# Fitting a nanobody to a glyoxalase-like domain

How does a binder grip a surface where oily side chains lie close to charged ones? Covering the first sheds water favorably, while covering the second can be costly unless a hydrogen bond replaces that water. This is the problem posed by our target, a glyoxalase-like domain protein from Sphingomonadaceae.

The target sequence: MLDYSKVFHTGVLVPDLDEAMAFYARTLGLKFAEPFTLEAFPVWTPEAGLKTITNRFTISCEGPVRLELQQGEAGSFFDAAASRGDHVGLWVDEVAGTVDDLTAQGWSVIAAGAAPEERWGPFAYVRPAGGGMVVELASSMLRPAFERWWQGGPLTLD

The starting nanobody: QVQLQESGGGLVQPGGSLTLSCAASGYSSDINGMGWFRQAPGKENEGVAAILRRTGRTTYADSVKGRFTISRDNAKDTVYLRMNSLKPEDTAIYYCASAFGFGLGQGLLAYWGQGTQVTVSS

In silico complex, binder last:
Amino acid sequence: MLDYSKVFHTGVLVPDLDEAMAFYARTLGLKFAEPFTLEAFPVWTPEAGLKTITNRFTISCEGPVRLELQQGEAGSFFDAAASRGDHVGLWVDEVAGTVDDLTAQGWSVIAAGAAPEERWGPFAYVRPAGGGMVVELASSMLRPAFERWWQGGPLTLD
Amino acid sequence: QVQLQESGGGLVQPGGSLTLSCAASGYSSDINGMGWFRQAPGKENEGVAAILRRTGRTTYADSVKGRFTISRDNAKDTVYLRMNSLKPEDTAIYYCASAFGFGLGQGLLAYWGQGTQVTVSS
């Protein structure tokens, strides 16, 4: 069962990360972690299968709920023009198990870090099949790396 | 906590063979990718081979295709790199990685082993 108390961010796709960071710093007083570039980043969607993209992203430093900004390649799931990936993100202990529970109850996977036969990977974007809020399920094994990152350290697992 | 232990490195003559092993513990269902990366003196880290534990799907750097084979033994939580037809340019520290994704690219979020030295010299 999804534990909504584990929400840690809202995510917004943006066409230009540096401009968005400056905008939200000025208008909302937000401070952002050092932007991180994911090169050759695997993303699966039902329409395209598994593809690799470059994705550049950041997250606001102060909690409890943070703002995540992502700049993805044109044409990818993370392309801001498509508006598919704006989302609420939450920590889950097991991505695949949570996806199993939700899909049995009428949710669909719209993007993930790996294909279904590989059990989705470290994240999955899900939405009710009839429409509704996009939720990102993020593996809680990533949480210590994110905590170091938004506190001024590097985004690393070690 | 994922822990990785590499073994099997050593000194070998050109044309020789070695098999590297990486024993892993602390997996979760969210971690499926494993692979080998290497760093030669004065060079950047490069991906060598990767495997997805669930399906056995593999990928290889062009420089090692046909010579190296990655495989897995899921009963032992171990991944192997069989290296045949070794060349002096294969000399490097070889690192095992356990990754949340699949691929040989930079920017991979992974747990890393300590590394094992492979030296190919005439």
């Amino acid at each position: 069962m999804l534990d909504y108390s584990k929400v840690f961010h809202t995510g917004v796709l943006v066409p230009d990360l540096d401009e968005a960071m400056a905008f939200y710093a000025r208008t909302l007083g937000l401070k952002f972690a050092e932007p991180f570039t994911l090169e050759a980043f695997p993303v699966w969607t039902p329409e395209a299968g598994l593809k690799t993209i470059t994705n550049r992203f950041t997250i606001s430093c102060e909690g409890p709920v943070r703002l995540e900004l992502q700049q993805g390649e044109a044409g990818s799931f993370f392309d801001a023009a498509a508006s598919r990936g704006d989302h609420v993100g939450l920590w889950v202990d097991e991505v695949a198990g949570t996806v199993d529970d939700l899909t049995a109850q009428g949710w669909s996977v719209i993007a993930a870090g790996a294909a279904p036969e590989e059990r989705w990977g470290p994240f999955a974007y899900v939405r009710p099949a009839g429409g509704g809020m996009v939720v990102e399920l993020a593996s809680s094994m990533l949480r210590p790396a994110f905590e170091r990152w938004w506190q001024g350290g590097p985004l690393t697992l070690d | 906590q994922v822990q990785l232990q590499e073994s099997g490195g050593g000194l070998v003559q050109p044309g020789g063979s070695l098999t590297l092993s990486c024993a892993a513990s602390g997996y979760s269902s969210d971690i499926n990718g494993m692979g080998w990366f290497r760093q030669a003196p004065g060079k950047e880290n490069e991906g060598v081979a990767a495997i997805l534990r669930r399906t056995g799907r593999t990928t290889y750097a062009d420089s090692v295709k046909g010579r190296f084979t990655i495989s897995r033994d899921n009963a032992k939580d171990t991944v192997y790199l069989r290296m045949n037809s070794l060349k002096p340019e294969d000399t490097a520290i070889y690192y095992c990685a356990s990754a949340f994704g699949f691929g040989l690219g930079q920017g991979l979020l992974a747990y890393w082993g300590q590394g094992t030295q492979v030296t190919v010299s005439s």

Every structure and effect here comes from computational prediction, with nothing measured. Numbering runs sequentially along each chain, with no antibody scheme. Each candidate adds mutations to the best design so far, which we call the template.

## The starting contacts of the CDR loops

Following Gln106 to Arg, Leu109 to Met and Ala110 to Val, the target is predicted to be bound far worse than by the template. Of these CDR3 residues, only Leu109 has a firm contact, against the target's Leu155 and Leu157. Flexible methionine may fill that spot less well, but the candidate has no reliable placement to inspect.

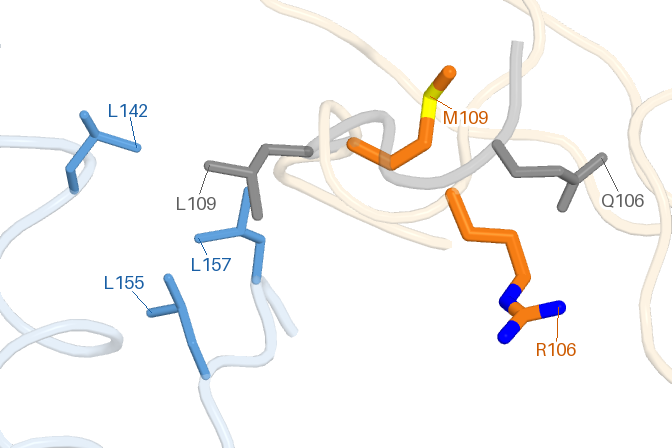
Leu109 to Met and Gln106 to Arg, with old side chains gray, new ones orange, and the target's Leu142, Leu155 and Leu157 blue. Only one of the repeated predictions is pictured each time, with dashes for its possible hydrogen bonds; the text counts only contacts that most of the models share.

Under Asp30 to Leu, Arg54 to Trp and Arg57 to Leu, the modelled interface becomes much weaker. Asp30, in CDR1, hydrogen-bonds to the target's Ser139 and Val95 backbone, which leucine's side chain cannot do. Arg54, in CDR2, bonds to the target's Glu118 backbone. Polar anchors are probably lost, though the new arrangement is uncertain.

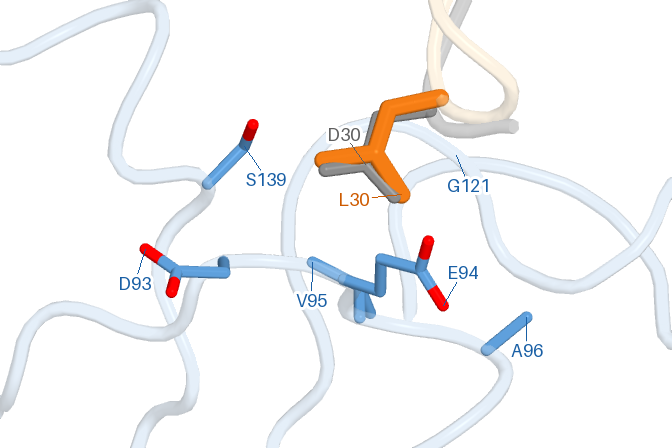
Asp30 to Leu, laid onto the template's pose, near the target's Glu94, Val95 and Ser139.

Now we change Leu52 to Ile, Gln106 to Asp and Leu109 to Ser. The predicted outcome is a steep decline, with no settled binding position. Serine offers little to the target leucines that Leu109 covers, and Asp106 might repel the target's nearby Glu39. The binder's Leu52, resting on the target's Glu118, changes shape too.

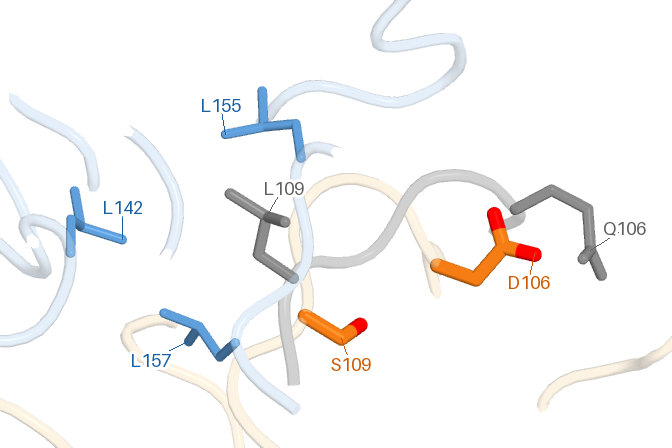
Leu109 to Ser and Gln106 to Asp, with the target's Leu142, Leu155 and Leu157.

Against the target, Ser29 to Thr, Phe100 to Asn and Phe102 to Trp make for a much worse predicted binder. Ser29 and Phe102 only graze the surface, but Phe100 nestles among the target's Pro122, Met141, Leu142 and Leu157. A small amide suits those nonpolar neighbors poorly, a plausible reason why no convincing complex emerges.

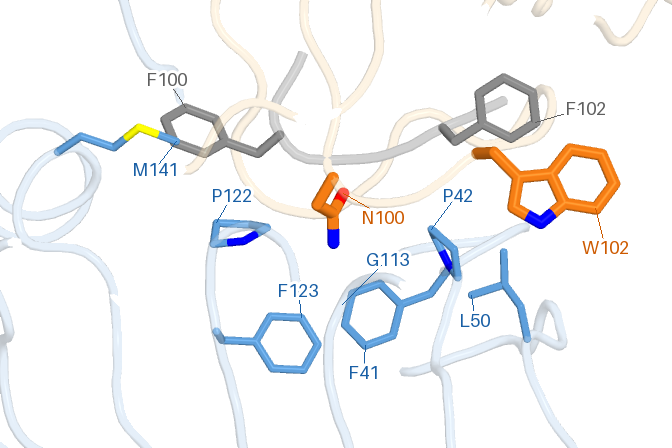
Phe100 to Asn and Phe102 to Trp, with target residues including Pro42, Pro122 and Met141.

For Ser29 to Leu, Leu52 to Phe and Phe100 to Leu, the computed verdict is detrimental. Leucine keeps position 100 oily but lacks the broad ring, while Phe52 adds bulk where leucine meets the target's Glu118. Placement is again unreliable, so we can only suspect that shape matters.

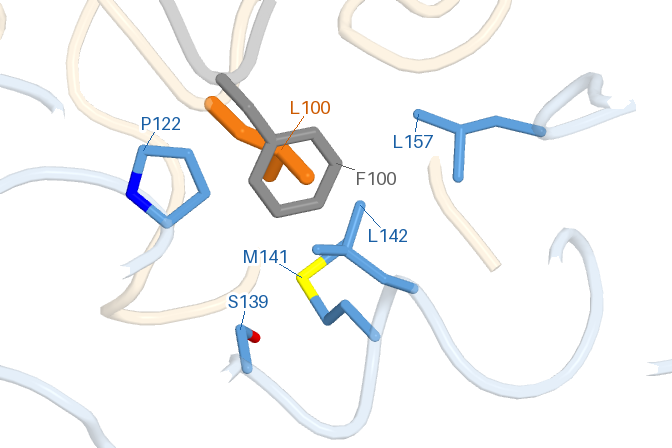
Phe100 to Leu beside the target's Pro122, Met141, Leu142 and Leu157.

## CDR1 and the middle of CDR3

Following Ser28 to Asn, Asn32 to Pro and Gly103 to Ser, the target is expected to be bound better. Position 32 trades a hydrogen bond with the target's Glu118 for packing against Ala114 and Gly121, small residues that a proline ring can approach closely. Ser103 bonds to the target's Ala40 backbone, and Asn28 keeps the contact with Met141. Any of these may contribute, and all three enter the template.

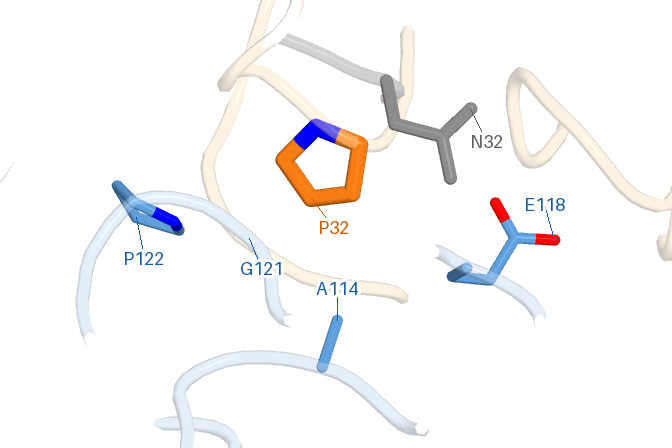
Asn32 to Pro among the target's Ala114, Glu118, Gly121 and Pro122.

Under Gly101 to Phe, Gly105 to Lys and Leu108 to Gly, the predicted interface becomes stronger. Where Gly101 hardly reaches the target, a ring now lies against its Leu38, Phe41, Pro42, Pro122 and Phe123. Filling this hydrophobic pocket is the likeliest cause, since Lys105 only brushes the target's Ala40 and Gly108 has no lasting contact. Asn28 loosens from the target's Met141. This becomes the template.

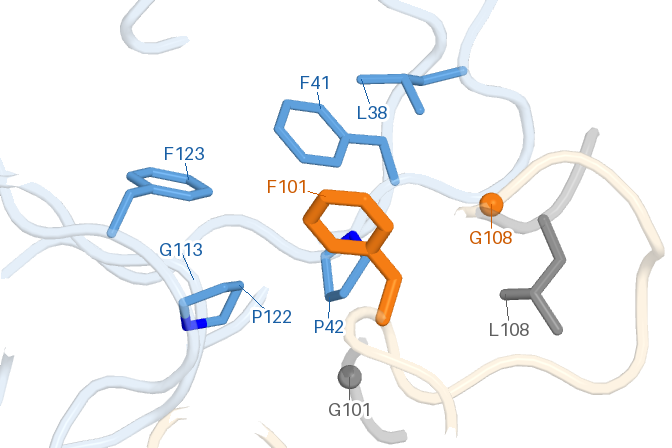
Gly101 to Phe and Leu108 to Gly, with the target's Leu38, Phe41, Pro42, Pro122 and Phe123.

We next mutate Ser29 to Ile, Asp30 to Leu and Pro32 to Tyr. Predicted binding declines sharply, and the placement is uncertain. Ser29, now against the target's Arg119, turns oily, Asp30's bonding group is removed again, and tyrosine may be too large for the space beside the target's Ala114 and Gly121.

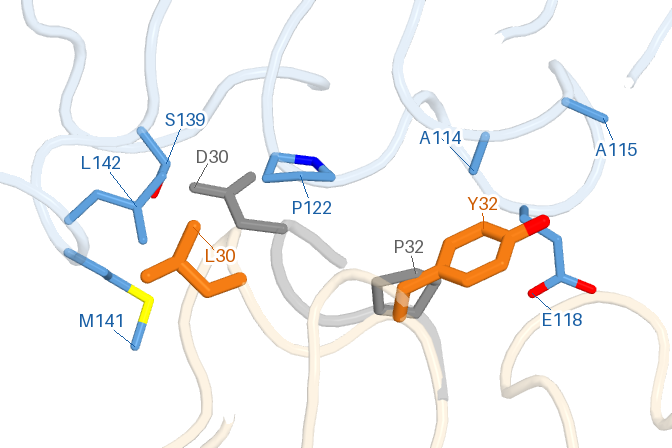
Asp30 to Leu and Pro32 to Tyr, laid onto the template's pose, near the target's Ala114, Glu118 and Ser139.

Asn28 to Val, Ser103 to Asp and Gly107 to Ile make for a worse binder in the prediction. Asp103 keeps serine's contact with the target's Ala40 and adds its Thr52, while Gln106 gains a bond to the Ala40 backbone. But Pro32 loses its packing and Phe101 leaves the target's Pro42. Gains at the edge apparently fail to repay losses in the center.

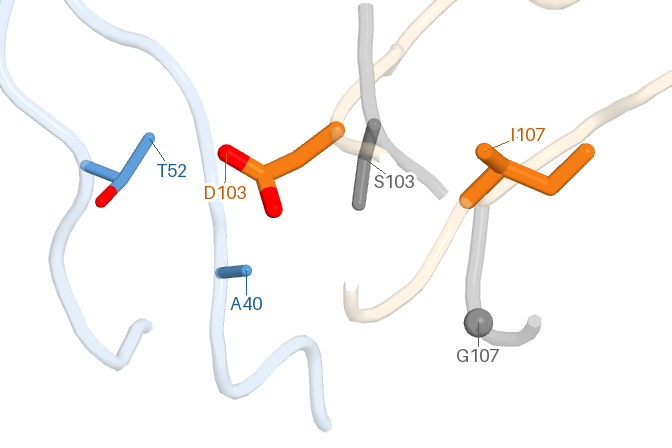
Ser103 to Asp and Gly107 to Ile, with the target's Ala40 and Thr52.

## Around the target's Phe41 and Leu155

The computed verdict on Phe101 to Arg, Gly107 to Leu and Ala110 to Val is strongly detrimental. Arginine still lies along the target's Leu38, Phe41 and Pro42, but misses Pro122 and Phe123 and brings a charge into oily surroundings. Leu107 picks up the target's Glu39, while Pro32 loses both its partners.

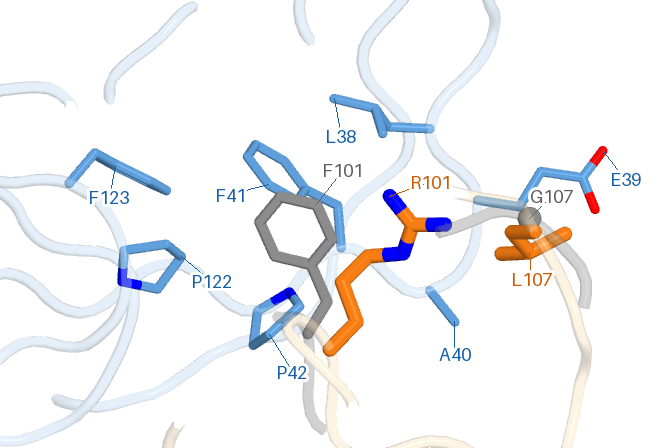
Phe101 to Arg and Gly107 to Leu, with the target's Leu38, Glu39, Phe41 and Phe123.

Following Tyr27 to Met, Phe101 to Trp and Ala110 to Trp, the target is predicted to be bound worse. Of the pocket's target residues, Trp101 keeps only Leu38 and Phe41, suggesting that the larger ring cannot seat fully. Met27 and Trp110 add little or no contact.

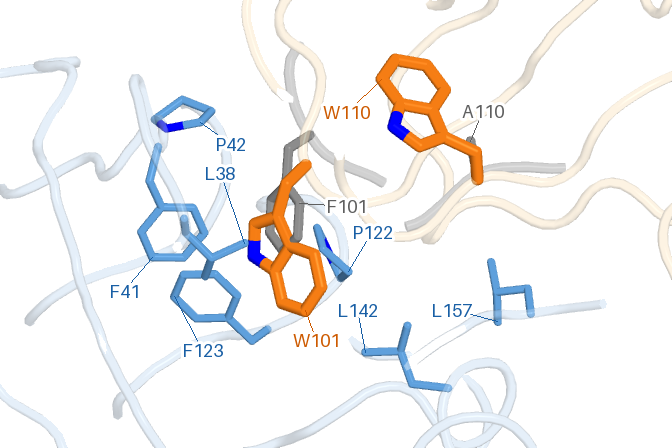
Phe101 to Trp and Ala110 to Trp, with the target's Leu38, Phe41, Pro122 and Leu157.

Under Arg57 to Ser, Gly107 to Lys and Leu109 to Phe, the modelled interface is about as strong as before. Phe109 keeps the target's Leu142 and Leu155, drops Thr156 and reaches Phe36 and Leu38. Gly108 also forms a backbone-to-backbone bond with the target's Leu157, while Ser57 and Lys107 stay clear. The contacts leave the lack of gain unexplained, and the template stands.

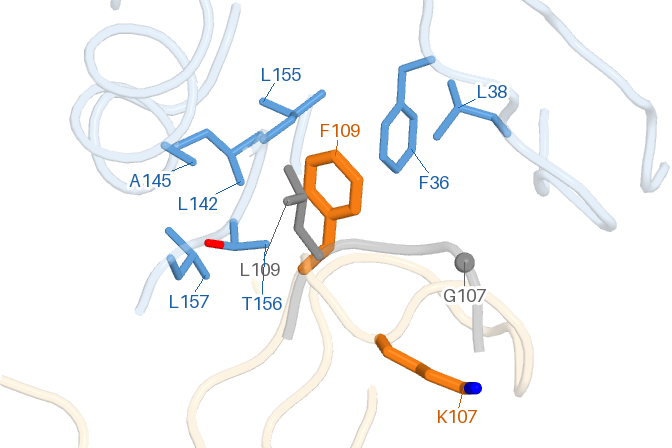
Leu109 to Phe and Gly107 to Lys, with the target's Phe36, Leu38, Leu142 and Leu155.

## The loops around Glu118 and Ala40 of the target

Here the changes are Tyr27 to Phe, Arg54 to Asp and Gly107 to Phe. The expected outcome is a large decline. Neither new ring engages the target. Position 54 keeps its backbone bond to the target's Glu118, but now sets a negative charge beside it and loses the packing on Arg119. Arginine has a like-charge neighbor too, in Arg119, yet seems the better match for this acidic stretch.

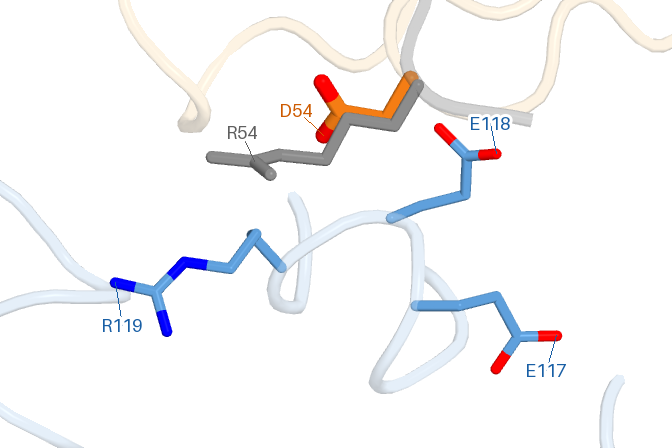
Arg54 to Asp beside the target's Glu117, Glu118 and Arg119.

Pro32 to Asn, Phe101 to Leu and Gly107 to Ile make for a far worse predicted binder. Asn32 meets the target's Pro42 in place of Ala114 and Gly121. Leu101 gains the target's Phe36 but abandons Pro42, Pro122 and Phe123. The binder appears to have shifted, so oiliness alone may not hold this pocket.

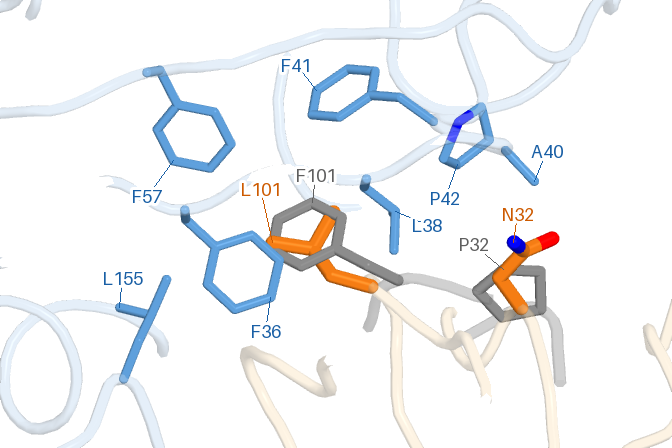
Phe101 to Leu and Pro32 to Asn, with the old binder laid onto the new pose, near the target's Phe36, Leu38, Phe41 and Pro42.

For Ala99 to Leu, Gln106 to Asn and Leu109 to Phe, the computed verdict is beneficial. Where Gln106 has no steady partner, the shorter asparagine bonds to the backbone of the target's Glu39 and Ala40. Phe109 covers the target's Phe36, Leu38 and Leu155, and Gly108 again pairs with Leu157. Since Phe109 brought no net gain in other company, Asn106 is an attractive explanation, though Leu99 could shape the loop without touching the target. All three join the template.

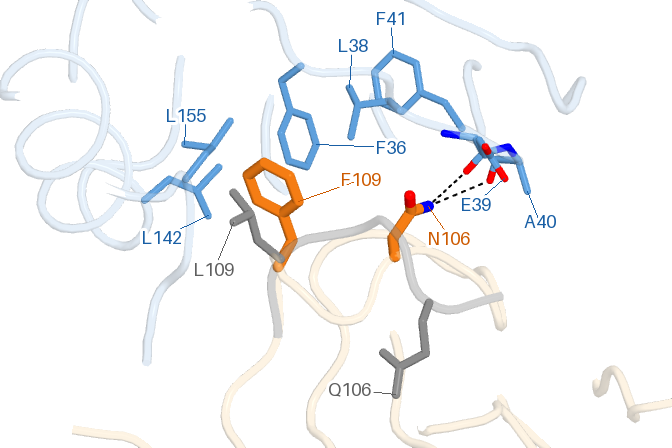
Leu109 to Phe and Gln106 to Asn, with the target's Phe36, Leu38, Glu39, Ala40 and Leu155.

Following Lys105 to Glu, Gly107 to Lys and Gly108 to Ser, the target is predicted to be bound about as well as before. Position 105 rests on the target's Ala40 with either charge, and Lys107 finds no partner. Ser108 keeps the bond to the target's Leu157, adds one to the Leu155 backbone and touches Phe36 and Thr156. These extras bring no evident net benefit, so we keep the template.

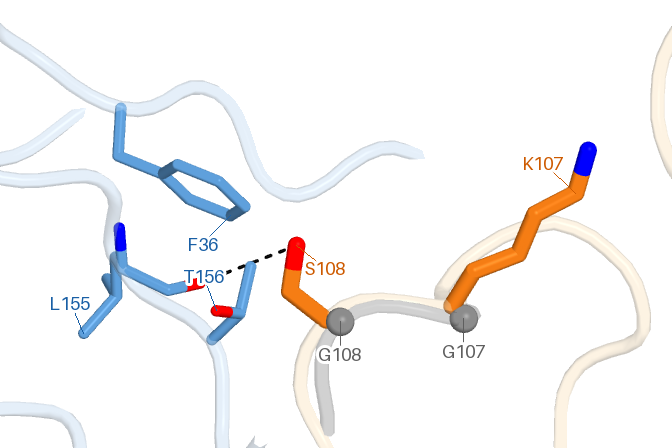
Gly108 to Ser and Gly107 to Lys, with the target's Phe36, Leu155 and Thr156.

Under Leu52 to Asp, Phe102 to Asn and Tyr111 to Asp, the modelled interface becomes far weaker. Asp52 puts an acid against the target's Glu118, and the backbone bonds from Arg54 and Thr55 to that residue disappear. Asp111 gives up tyrosine's packing on the target's Met141 and Leu157. Repulsion and lost hydrophobic cover probably both matter, while position 102 remains peripheral.

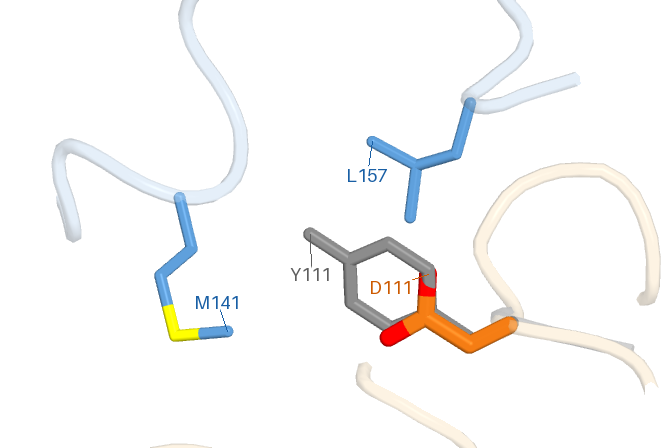
Tyr111 to Asp beside the target's Met141 and Leu157.

We change Thr55 to His, Phe101 to Arg and Phe102 to Pro. The predicted outcome is a severe decline. His55 keeps the backbone bond to the target's Glu118 but loses threonine's additional hydrogen bond. Arg101 leaves the pocket for the target's Glu39 backbone, where Asn106 loses its bond. Pro102 has no steady contact and may constrain the loop.

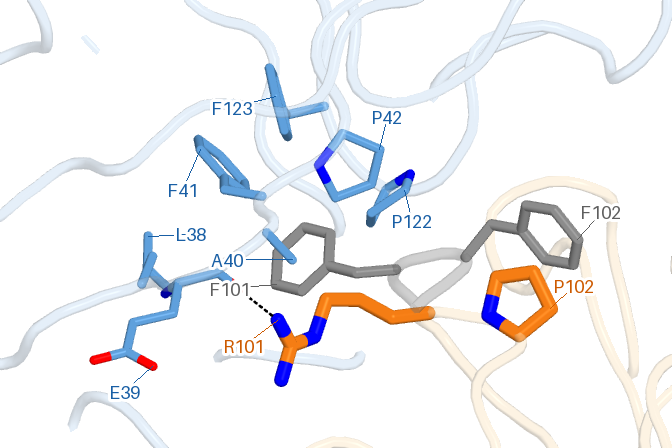
Phe101 to Arg and Phe102 to Pro, with the target's Glu39, Phe41, Pro122 and Phe123.

## What this surface asks of a binder

The best design is the template formed when Leu99, Asn106 and Phe109 came in. It is predicted to bind far better than the starting nanobody, with a confidently modelled interface.

Its sequence: QVQLQESGGGLVQPGGSLTLSCAASGYNSDIPGMGWFRQAPGKENEGVAAILRRTGRTTYADSVKGRFTISRDNAKDTVYLRMNSLKPEDTAIYYCASLFFFSLKNGGFAYWGQGTQVTVSS

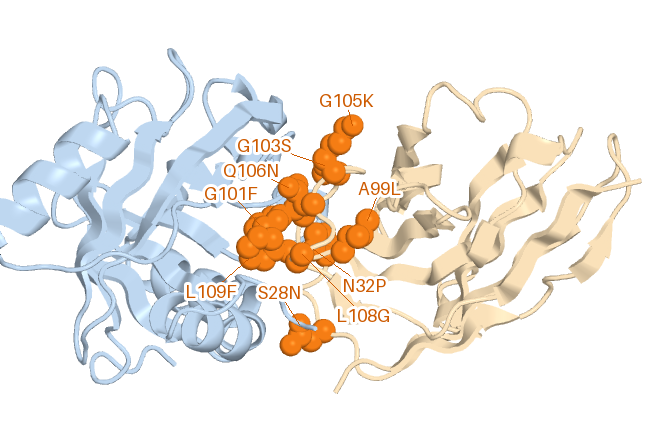
The final complex, with the target pale blue, the binder pale orange and side chains that differ from the start as orange spheres.

Because mutations came in groups, individual preferences remain inferences. The predictions favor an aromatic core in CDR3: Phe100 against the target's Met141 and Leu142, Phe101 spanning its pocket from Leu38 to Phe123, and Tyr111 over its Met141 and Leu157. Position 109 suits a large hydrophobe, leucine or phenylalanine, against the target's Leu155.

Around that core they favor compact residues: Pro32 against the target's Ala114 and Gly121, Asp30 bonding to its Val95 and Ser139, and Ser103 and Asn106 bonding to its backbone around Ala40. In CDR2, Leu52, Arg54 and Thr55 together hold the target's Glu118.

They argue against acids at binder positions 52 and 54, leucine at 30, and polar replacements for the core rings. Bulk at 107 shows no benefit. At 101, candidates with arginine, leucine or tryptophan all lose the target's Pro122 and Phe123, so the pocket appears to want phenylalanine's shape as well as its oiliness.